The target was Cse2, a CRISPR-associated protein from Streptomyces, and the sequence used may represent just one domain of it. Its binding site brought together a helix near the N-terminus, a tyrosine-rich loop and a second loop from later in the chain.

Target sequence: MEAAAAPVQYVAWLGSLVHTHQYGKLADLRRPATADSPTHYEARAFAPTEDHRALYRQVGFLFARYHAGRVKPHYGYGNMGRAIRSIGYDGARGPANPGAERLMMRILPARQIPWRHLQHAIERIRAGETTPPSWAELITDLTRWTDRGRPAPEKWGDAFYSRGRTASPTVRTNGATK

The starting design was a minibinder of 67 residues in three helices: SEEQRIFFRLLEIFSDLEKLKDPKVVSKKLLAALKKLQKENGFSEETYKNALEMMKYLVEDFEEAQQ

Predicted starting complex, target first:
């Protein structure tokens, strides 16, 4: 099985828990301190290697947290930077929202996956009832978090700040900028 | 499973189509792609219905994110 397929397969299973109303299993995923539930064994079986089991467990937790009280699965869209950009309210979202910007500034430089800050981000996104990141893309990005060149954090930063940088009305500088 | 494989294909197709940044266009093209996959692969009616539902949820999140 191709490594790129594992995140999608796991997210399909996670979504099915919501779609088929398996709220007991979703509640199990929200219990991070115990792994004695059959649900945790089901979830970790999707990880392509043992090294990825903890990551899959943590993303399953984030997914289940987002879906607390929800009856429709949200498969998400884009990366976490795009999702965090939605935090806030009209006139003070994303980069214009000090809380959202502080959260990004804690996440982007982290050398290890910053699970606590990611949970805060998901809780803010859930509370604001906005679209979560693509869970499959999130898993892929997090498995590459420590890769040389830091492609995942940079991609998230680009998404979080991109609209402000490209909105100039008189200067379309795609070829002119350095 | 067959449903997971179809969902994977839908996500692949969606990732190409989202560059158009128009939910209505993306929805139409994704539906057309799913119908083509059904014709080529002969999914069961149950599998096709589930794939349509997954597609709807993908598009809904995309559309919401564009607001």
């Amino acid at each position: 099985m191709e490594a790129a397929a594992a995140p999608v397969q796991y997210v399909a299973w996670l979504g099915s828990l919501v779609h088929t109303h398996q709220y007991g299993k979703l509640a199990d995923l929200r219990r991070p301190a115990t792994a004695d539930s059959p649900t945790h064994y089901e979830a970790r079986a999707f990880a392509p290697t043992e090294d990825h089991r903890a990551l899959y467990r943590q993303v399953g937790f984030l997914f289940a947290r987002y879906h607390a009280g929800r009856v429709k699965p949200h498969y998400g869209y884009g990366n976490m930077g795009r999702a965090i950009r939605s935090i806030g309210y009209d006139g003070a979202r994303g980069p214009a929202n000090p809380g959202a910007e502080r959260l990004m500034m804690r996440i982007l430089p982290a050398r290890q996956i910053p699970w606590r800050h990611l949970q805060h981000a998901i809780e803010r996104i859930r509370a604001g009832e906005t679209t979560p990141p693509s869970w499959a893309e999130l898993i892929t990005d997090l498995t590459r978090w420590t890769d040389r060149g830091r492609p995942a954090p940079e991609k998230w930063g680009d998404a979080f700040y991109s609209r402000g940088r490209t909105a100039s009305p008189t200067v379309r500088t795609n070829g002119a900028t350095k | 499973s067959e449903e997971q494989r179809i969902f994977f294909r839908l996500l692949e197709i969606f990732s190409d189509l989202e560059k158009l940044k128009d939910p209505k266009v993306v929805s139409k093209k994704l539906l057309a792609a799913l119908k083509k996959l059904q014709k080529e692969n002969g999914f069961s009616e149950e599998t096709y219905k589930n794939a349509l539902e997954m597609m709807k949820y993908l598009v809904e999140d995309f559309e919401e994110a564009q607001q």

All structures and changes in binding described here were computed, and none was measured. At the start, F7, F8 and L11 on the binder's first helix lay against the target's V8. The binder's third helix followed the target loop from K72 to Y77 and also reached T131. Each variant was built on the best design so far, called the working design, and compared with it. Swap positions always refer to the binder.

The first variant, L to R at position 58, looked like a far worse predicted binder than the working design. The binder's L58 had made no steady contact with the target, yet with arginine there the complex could not be modelled reliably. A long, charged side chain may have been hard to accommodate where leucine supported the binder's own packing.

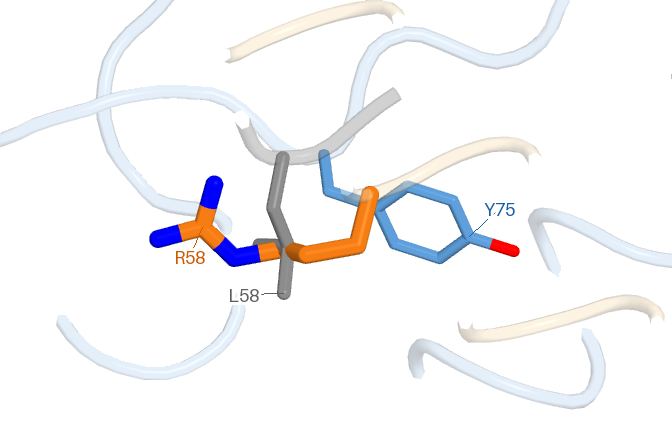
L to R at position 58 near the target's Y75, with the old side chain in gray, the new one in orange and target residues in blue. In every panel, a dashed line is a polar contact in that particular model; only those that persist from model to model count as bonds in the text.

The next variant combined F to H at position 7, E to D at 60, F to Y at 62 and A to P at 65, and it pushed predicted binding downward. No dependable pose emerged. Previously, the binder's F7 had covered the target's V8, A12 and Y75, E60 had formed a salt bridge with the target's K72, and F62 and A65 had met its Y77. A more polar ring on a hydrophobic patch and a proline in a helix were both plausible liabilities, but neither was tested alone.

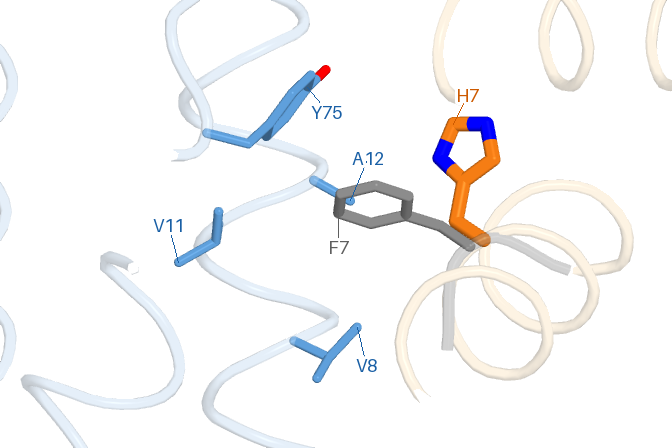
F to H at position 7, with the variant laid onto the earlier design's pose beside the target's V8, V11, A12 and Y75.

With K to D at position 24, predicted binding improved, and this variant became the working design. Neither residue at this second-helix position touched the target steadily. Elsewhere, the binder's F7 gained contact with the target's V11, and the binder's K21 formed a hydrogen bond to the target's Y77. The benefit was presumably indirect, perhaps through the change in charge or a steadier helix.

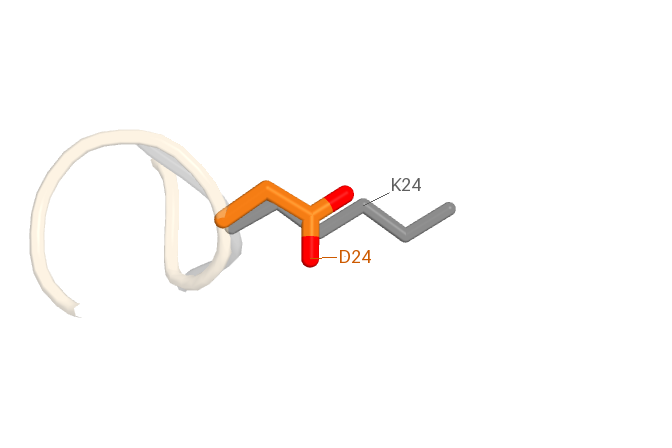
K to D at position 24, with no target residue close enough to be drawn.

When L to T at position 11 was paired with L to N at 58, modelled engagement of the target fell sharply. In the working design, these leucines rested on the target's V8 and Y75, respectively. With smaller, polar replacements, the binder could not be placed with any certainty. Losing hydrophobic surface was a likely cause, though the swaps could not be judged separately.

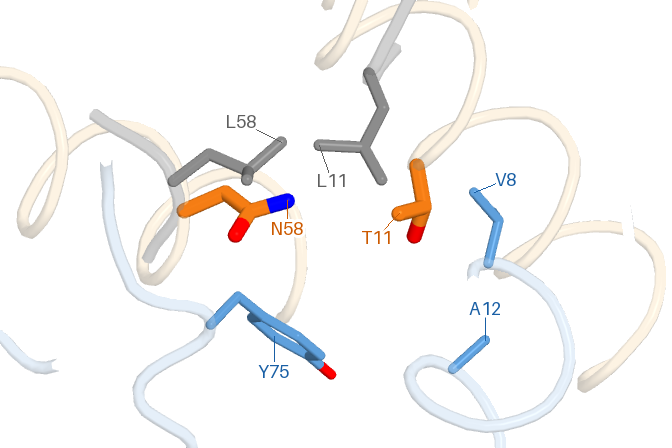
L to T at position 11 and L to N at 58, with the target's V8, A12 and Y75.

F to A at position 8 together with E to K at 64 was highly favorable for predicted binding, and both swaps entered the working design. The bulky F8 had lain across the target's M1, A5 and V8, whereas alanine sat against V8 and Q9. At position 64, a hydrogen bond to the target's T131 gave way to one with the backbone of its E129.

The pose also shifted. The binder's Q4 moved from the target's A12 to W13, its I6 and R9 reached the target's M1, and its F7 left the target's V8 and V11. A smaller side chain may have let the helices settle together differently, while lysine may have suited its acidic neighbor, but the gain belonged to the pair.

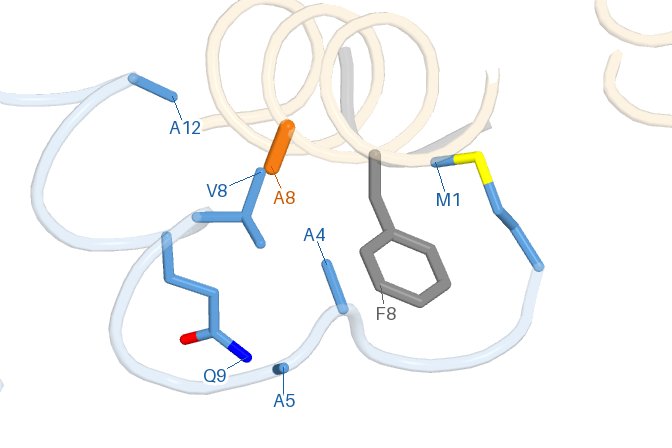
F to A at position 8, with the target's M1, A4, A5, V8, Q9 and A12.

M to F at position 54 was predicted to leave a poorer binder than the working design. Both side chains leaned on the target's Y75. The binder's Y57 and D61 gained contacts along that loop, but its Q4 and L11 lost the target's W13 and A12. The rigid ring may have fitted the loop at the first helix's expense.

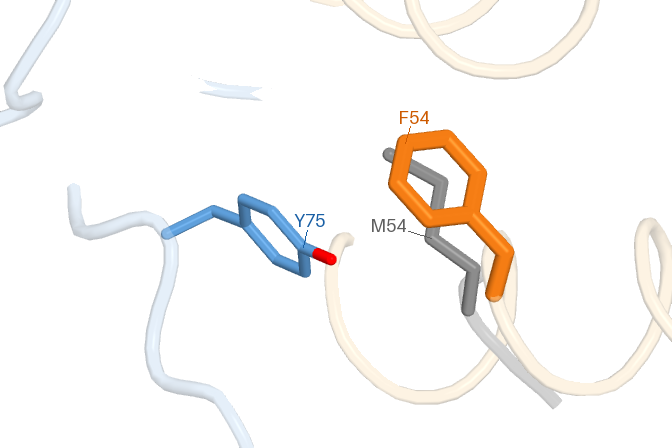
M to F at position 54, beside the target's Y75.

The variant with E to F at position 12 looked like a worse binder in the model. The binder's glutamate had nestled against the target's A4 and V8 and hydrogen-bonded to the backbone of A5. Phenylalanine could not make that bond and only grazed V8, so the added hydrophobic bulk apparently bought little.

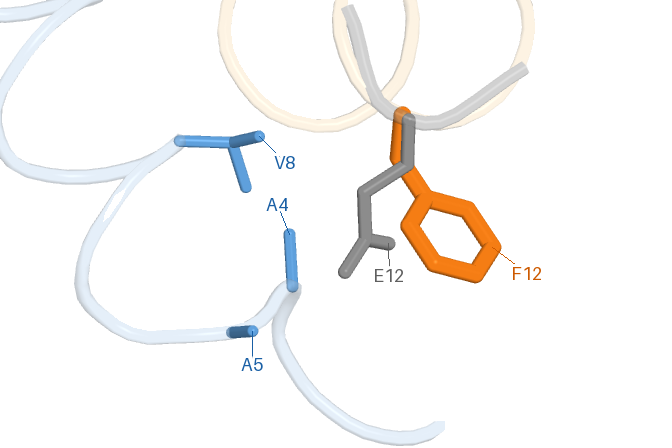
E to F at position 12, with the target's A4, A5 and V8.

Combining L to W at position 11, Y to V at 57, E to Q at 60 and Q to Y at 66 drove predicted binding steeply downward. Tryptophan reached the target's A136 but gave up A12. Valine traded the target's K72 for Y75, and neutral glutamine lost the salt bridge to K72. Tyrosine kept a hydrogen bond to the target's Y77 and added packing there. Despite some other gains, the binder's M54 and L58 came away from the target's Y75, suggesting that the combination disturbed the fit around this ring.

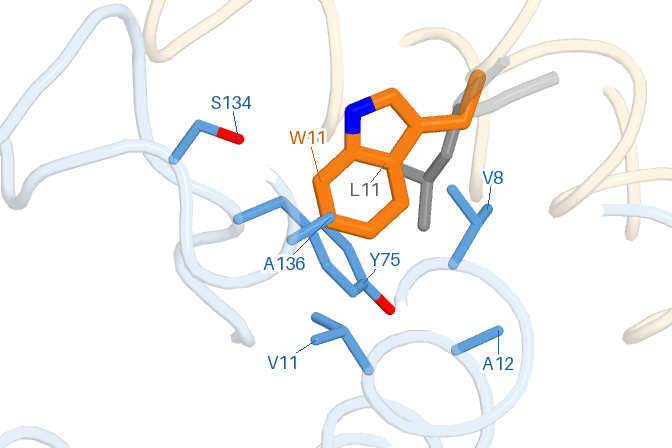
L to W at position 11, with the target's V8, V11, A12, Y75, S134 and A136.

After N to E at position 41, predicted binding held roughly steady, and the swap was not kept. Either residue merely brushed the target's M1, although the binder's I6 lost its contact there. This edge of the interface seemed to tolerate a negative charge.

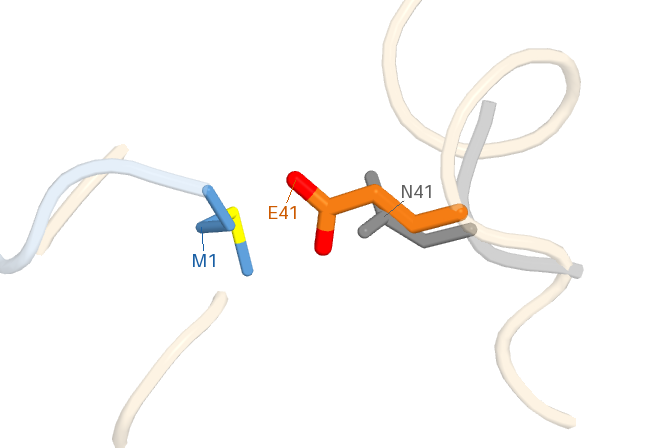
N to E at position 41, near the target's M1.

With Q to N at position 67, computed engagement was essentially unchanged. The binder's terminal glutamine had made a hydrogen bond through its backbone to the target's R165. Asparagine made no lasting contact, which suggested that the bond contributed little.

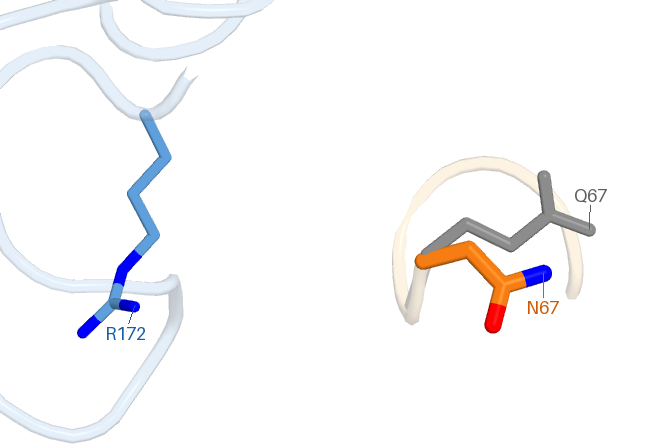
Q to N at position 67, near the target's R172.

Q to Y at position 67 had no clear effect on predicted binding. The bond to the target's R165 again disappeared, as did one from the binder's D61 to the backbone of the target's Y75. The ring found no stable partner, as might be expected at a mobile chain end. Glutamine stayed.

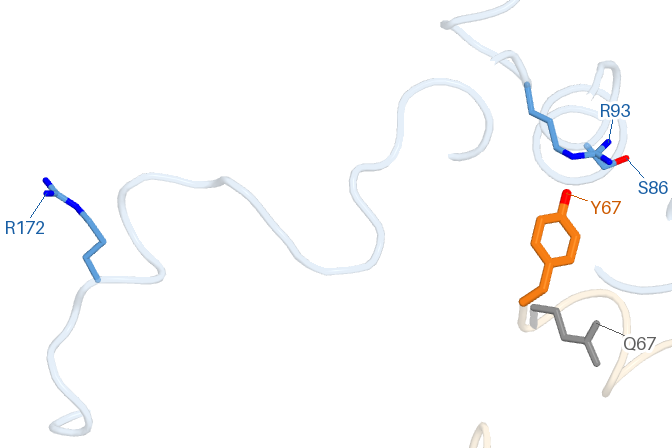
Q to Y at position 67, with the target's S86, R93 and R172.

E to Y at position 18 was predicted to leave the binder about as good as before. Glutamate had lain against the target's Y77, close to the like charge of its E137. Tyrosine kept the Y77 contact and hydrogen-bonded to E137 and the backbone of the target's G78. However, the binder's Q4 and L11 lost the target's W13 and A12, possibly cancelling the local benefit. The swap was set aside.

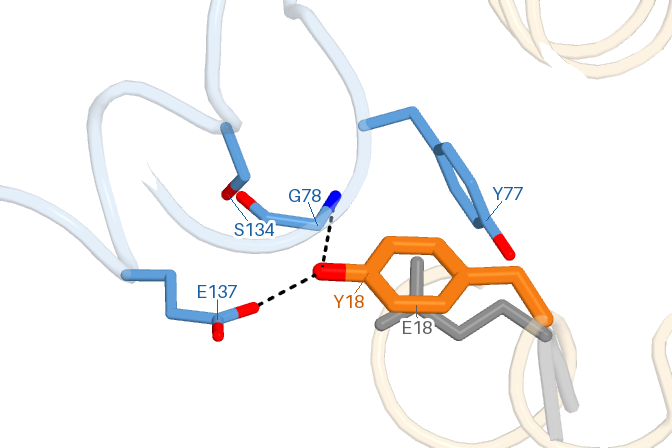
E to Y at position 18, with the target's Y77, G78, S134 and E137.

A variant carrying Y to D at position 57 and A to M at 65 looked like a weaker predicted binder. Aspartate retained the target's P73 but lost K72, despite their opposite charges. Methionine added the target's R82 to the contacts with Y77 and T131, while a backbone hydrogen bond to R165 vanished. The binder's F7 and L37 gained contacts, but its L11 and M54 both left the target's Y75. Either swap could have upset the packing there.

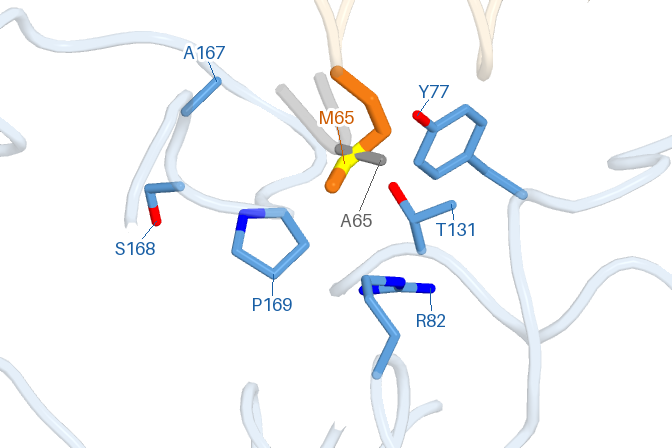
A to M at position 65, with target residues including Y77, R82 and T131.

D to A at position 61 with F to Y at 62 pushed modelled binding far downward. The binder's D61 had hydrogen-bonded to the target's H74 and the backbone of Y75 and G76, while its own backbone bonded to T131. Alanine only skimmed the target's G76, Y77 and T131. Position 62 stayed against Y77 with either ring. The lost polar network was the likelier explanation, although tyrosine may have contributed.

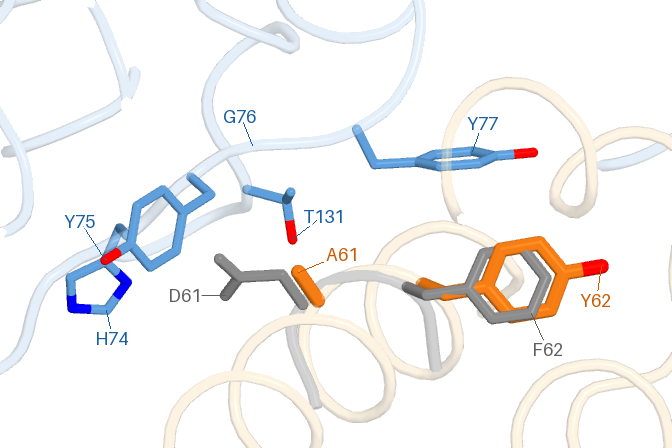
D to A at position 61 and F to Y at 62, with the target's H74, Y75, G76, Y77 and T131.

With Q to I at position 4, I to V at 6, E to Q at 18 and Q to L at 66, predicted binding improved, and all were carried into the working design. Isoleucine stayed on the target's W13 without the former hydrogen bond to S16, and valine made only glancing contact with its M1. Glutamine kept the target's Y77 while removing the negative charge near E137. Leucine replaced a hydrogen bond to Y77 with nonpolar contact. The binder's D61 also lost its bond to the backbone of the target's Y75. Hydrophobic cover for the aromatic rings and reduced repulsion may have helped, but no swap was isolated.

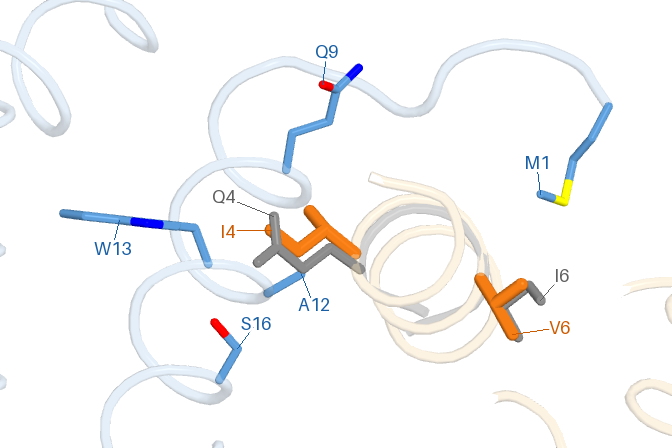
Q to I at position 4 and I to V at 6, with the target's M1, Q9, A12, W13 and S16.

When F to L at position 7, L to I at 11, Q to F at 18 and A to P at 65 came together, predicted engagement dropped greatly. Leucine sat more firmly on the target's A12 and Y75, isoleucine lost its V11, and phenylalanine remained against its Y77. Proline lost the target's Y77 and T131, and the adjacent K64 on the binder lost its bond to the target's E129. Proline lacks the backbone hydrogen a helix needs, so distortion was plausible, though the other swaps could have shared the blame.

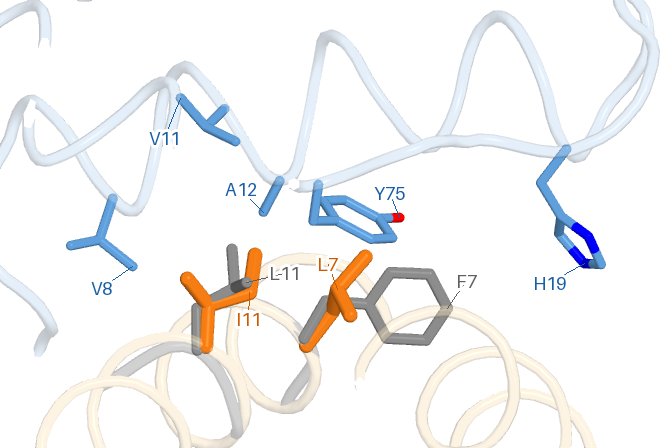
L to I at position 11 and F to L at 7, with the target's V8, V11, A12, H19 and Y75.

S to E at position 15 with E to D at 60 made little difference to predicted binding, and neither was kept. Serine had had no steady partner, whereas glutamate hydrogen-bonded to the target's S134 but brought a like charge near its E137. The binder's A8 and L11 also lost the target's V8 and A12, so gains and costs may have balanced. Position 60 made no persistent contact in either design.

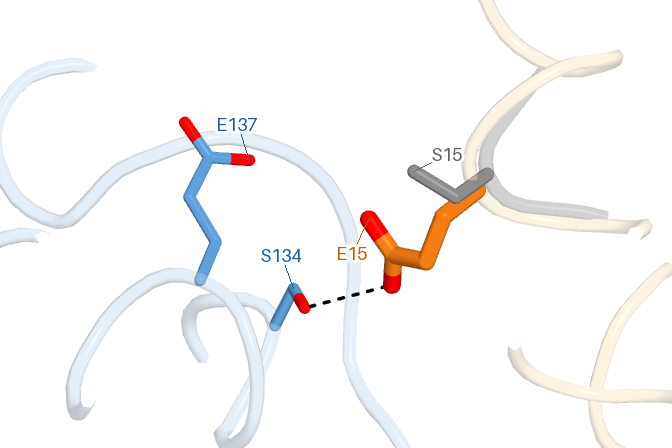
S to E at position 15, with the target's S134 and E137.

The best design overall carried Q to I at position 4, I to V at 6, F to A at 8, E to Q at 18, K to D at 24, E to K at 64 and Q to L at 66. It was predicted to bind far better than the starting design, with a confidently modelled interface.

Final sequence: SEEIRVFARLLEIFSDLQKLKDPDVVSKKLLAALKKLQKENGFSEETYKNALEMMKYLVEDFEKALQ

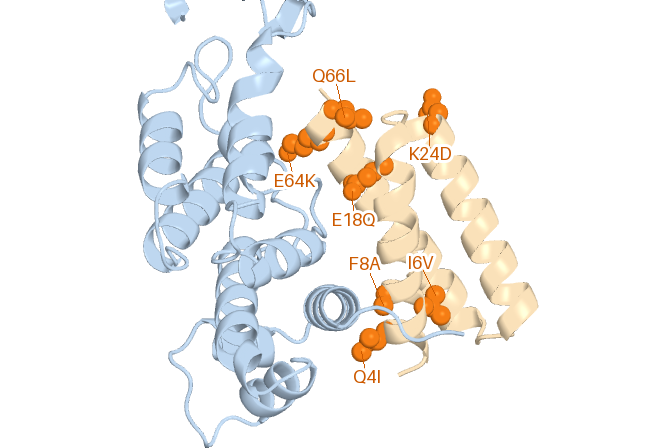
The whole final complex, with the target in pale blue, the binder in pale orange and side chains that differ from the start as orange spheres.

Against the target's N-terminal helix, the predictions favored a close, mostly nonpolar fit: isoleucine at binder position 4 for W13, a small residue at 8, and leucine at 11 spanning V8, V11, A12 and Y75. Glutamate at 12 added a hydrogen bond to the target's backbone. Along the tyrosine-rich loop, they favored the binder's M54 and L58 on the target's Y75, Y57 on K72 and P73, and F62, A65 and L66 around Y77. Aspartate at 61 supplied the central polar link to the target's H74, accompanied by lysine at 64 near its E129 and neutral glutamine at 18 near its E137. Away from the interface, aspartate was preferred to lysine at 24.

The predictions argued most directly against arginine at binder position 58 and phenylalanine at 12 or 54. Evidence from combined swaps also cautioned against replacing L11, shrinking Y57, removing the carboxylate at 61 or placing proline at 65. Positions 41 and 67 tolerated the changes tried, and extra local contacts often brought no predicted gain when packing was lost elsewhere.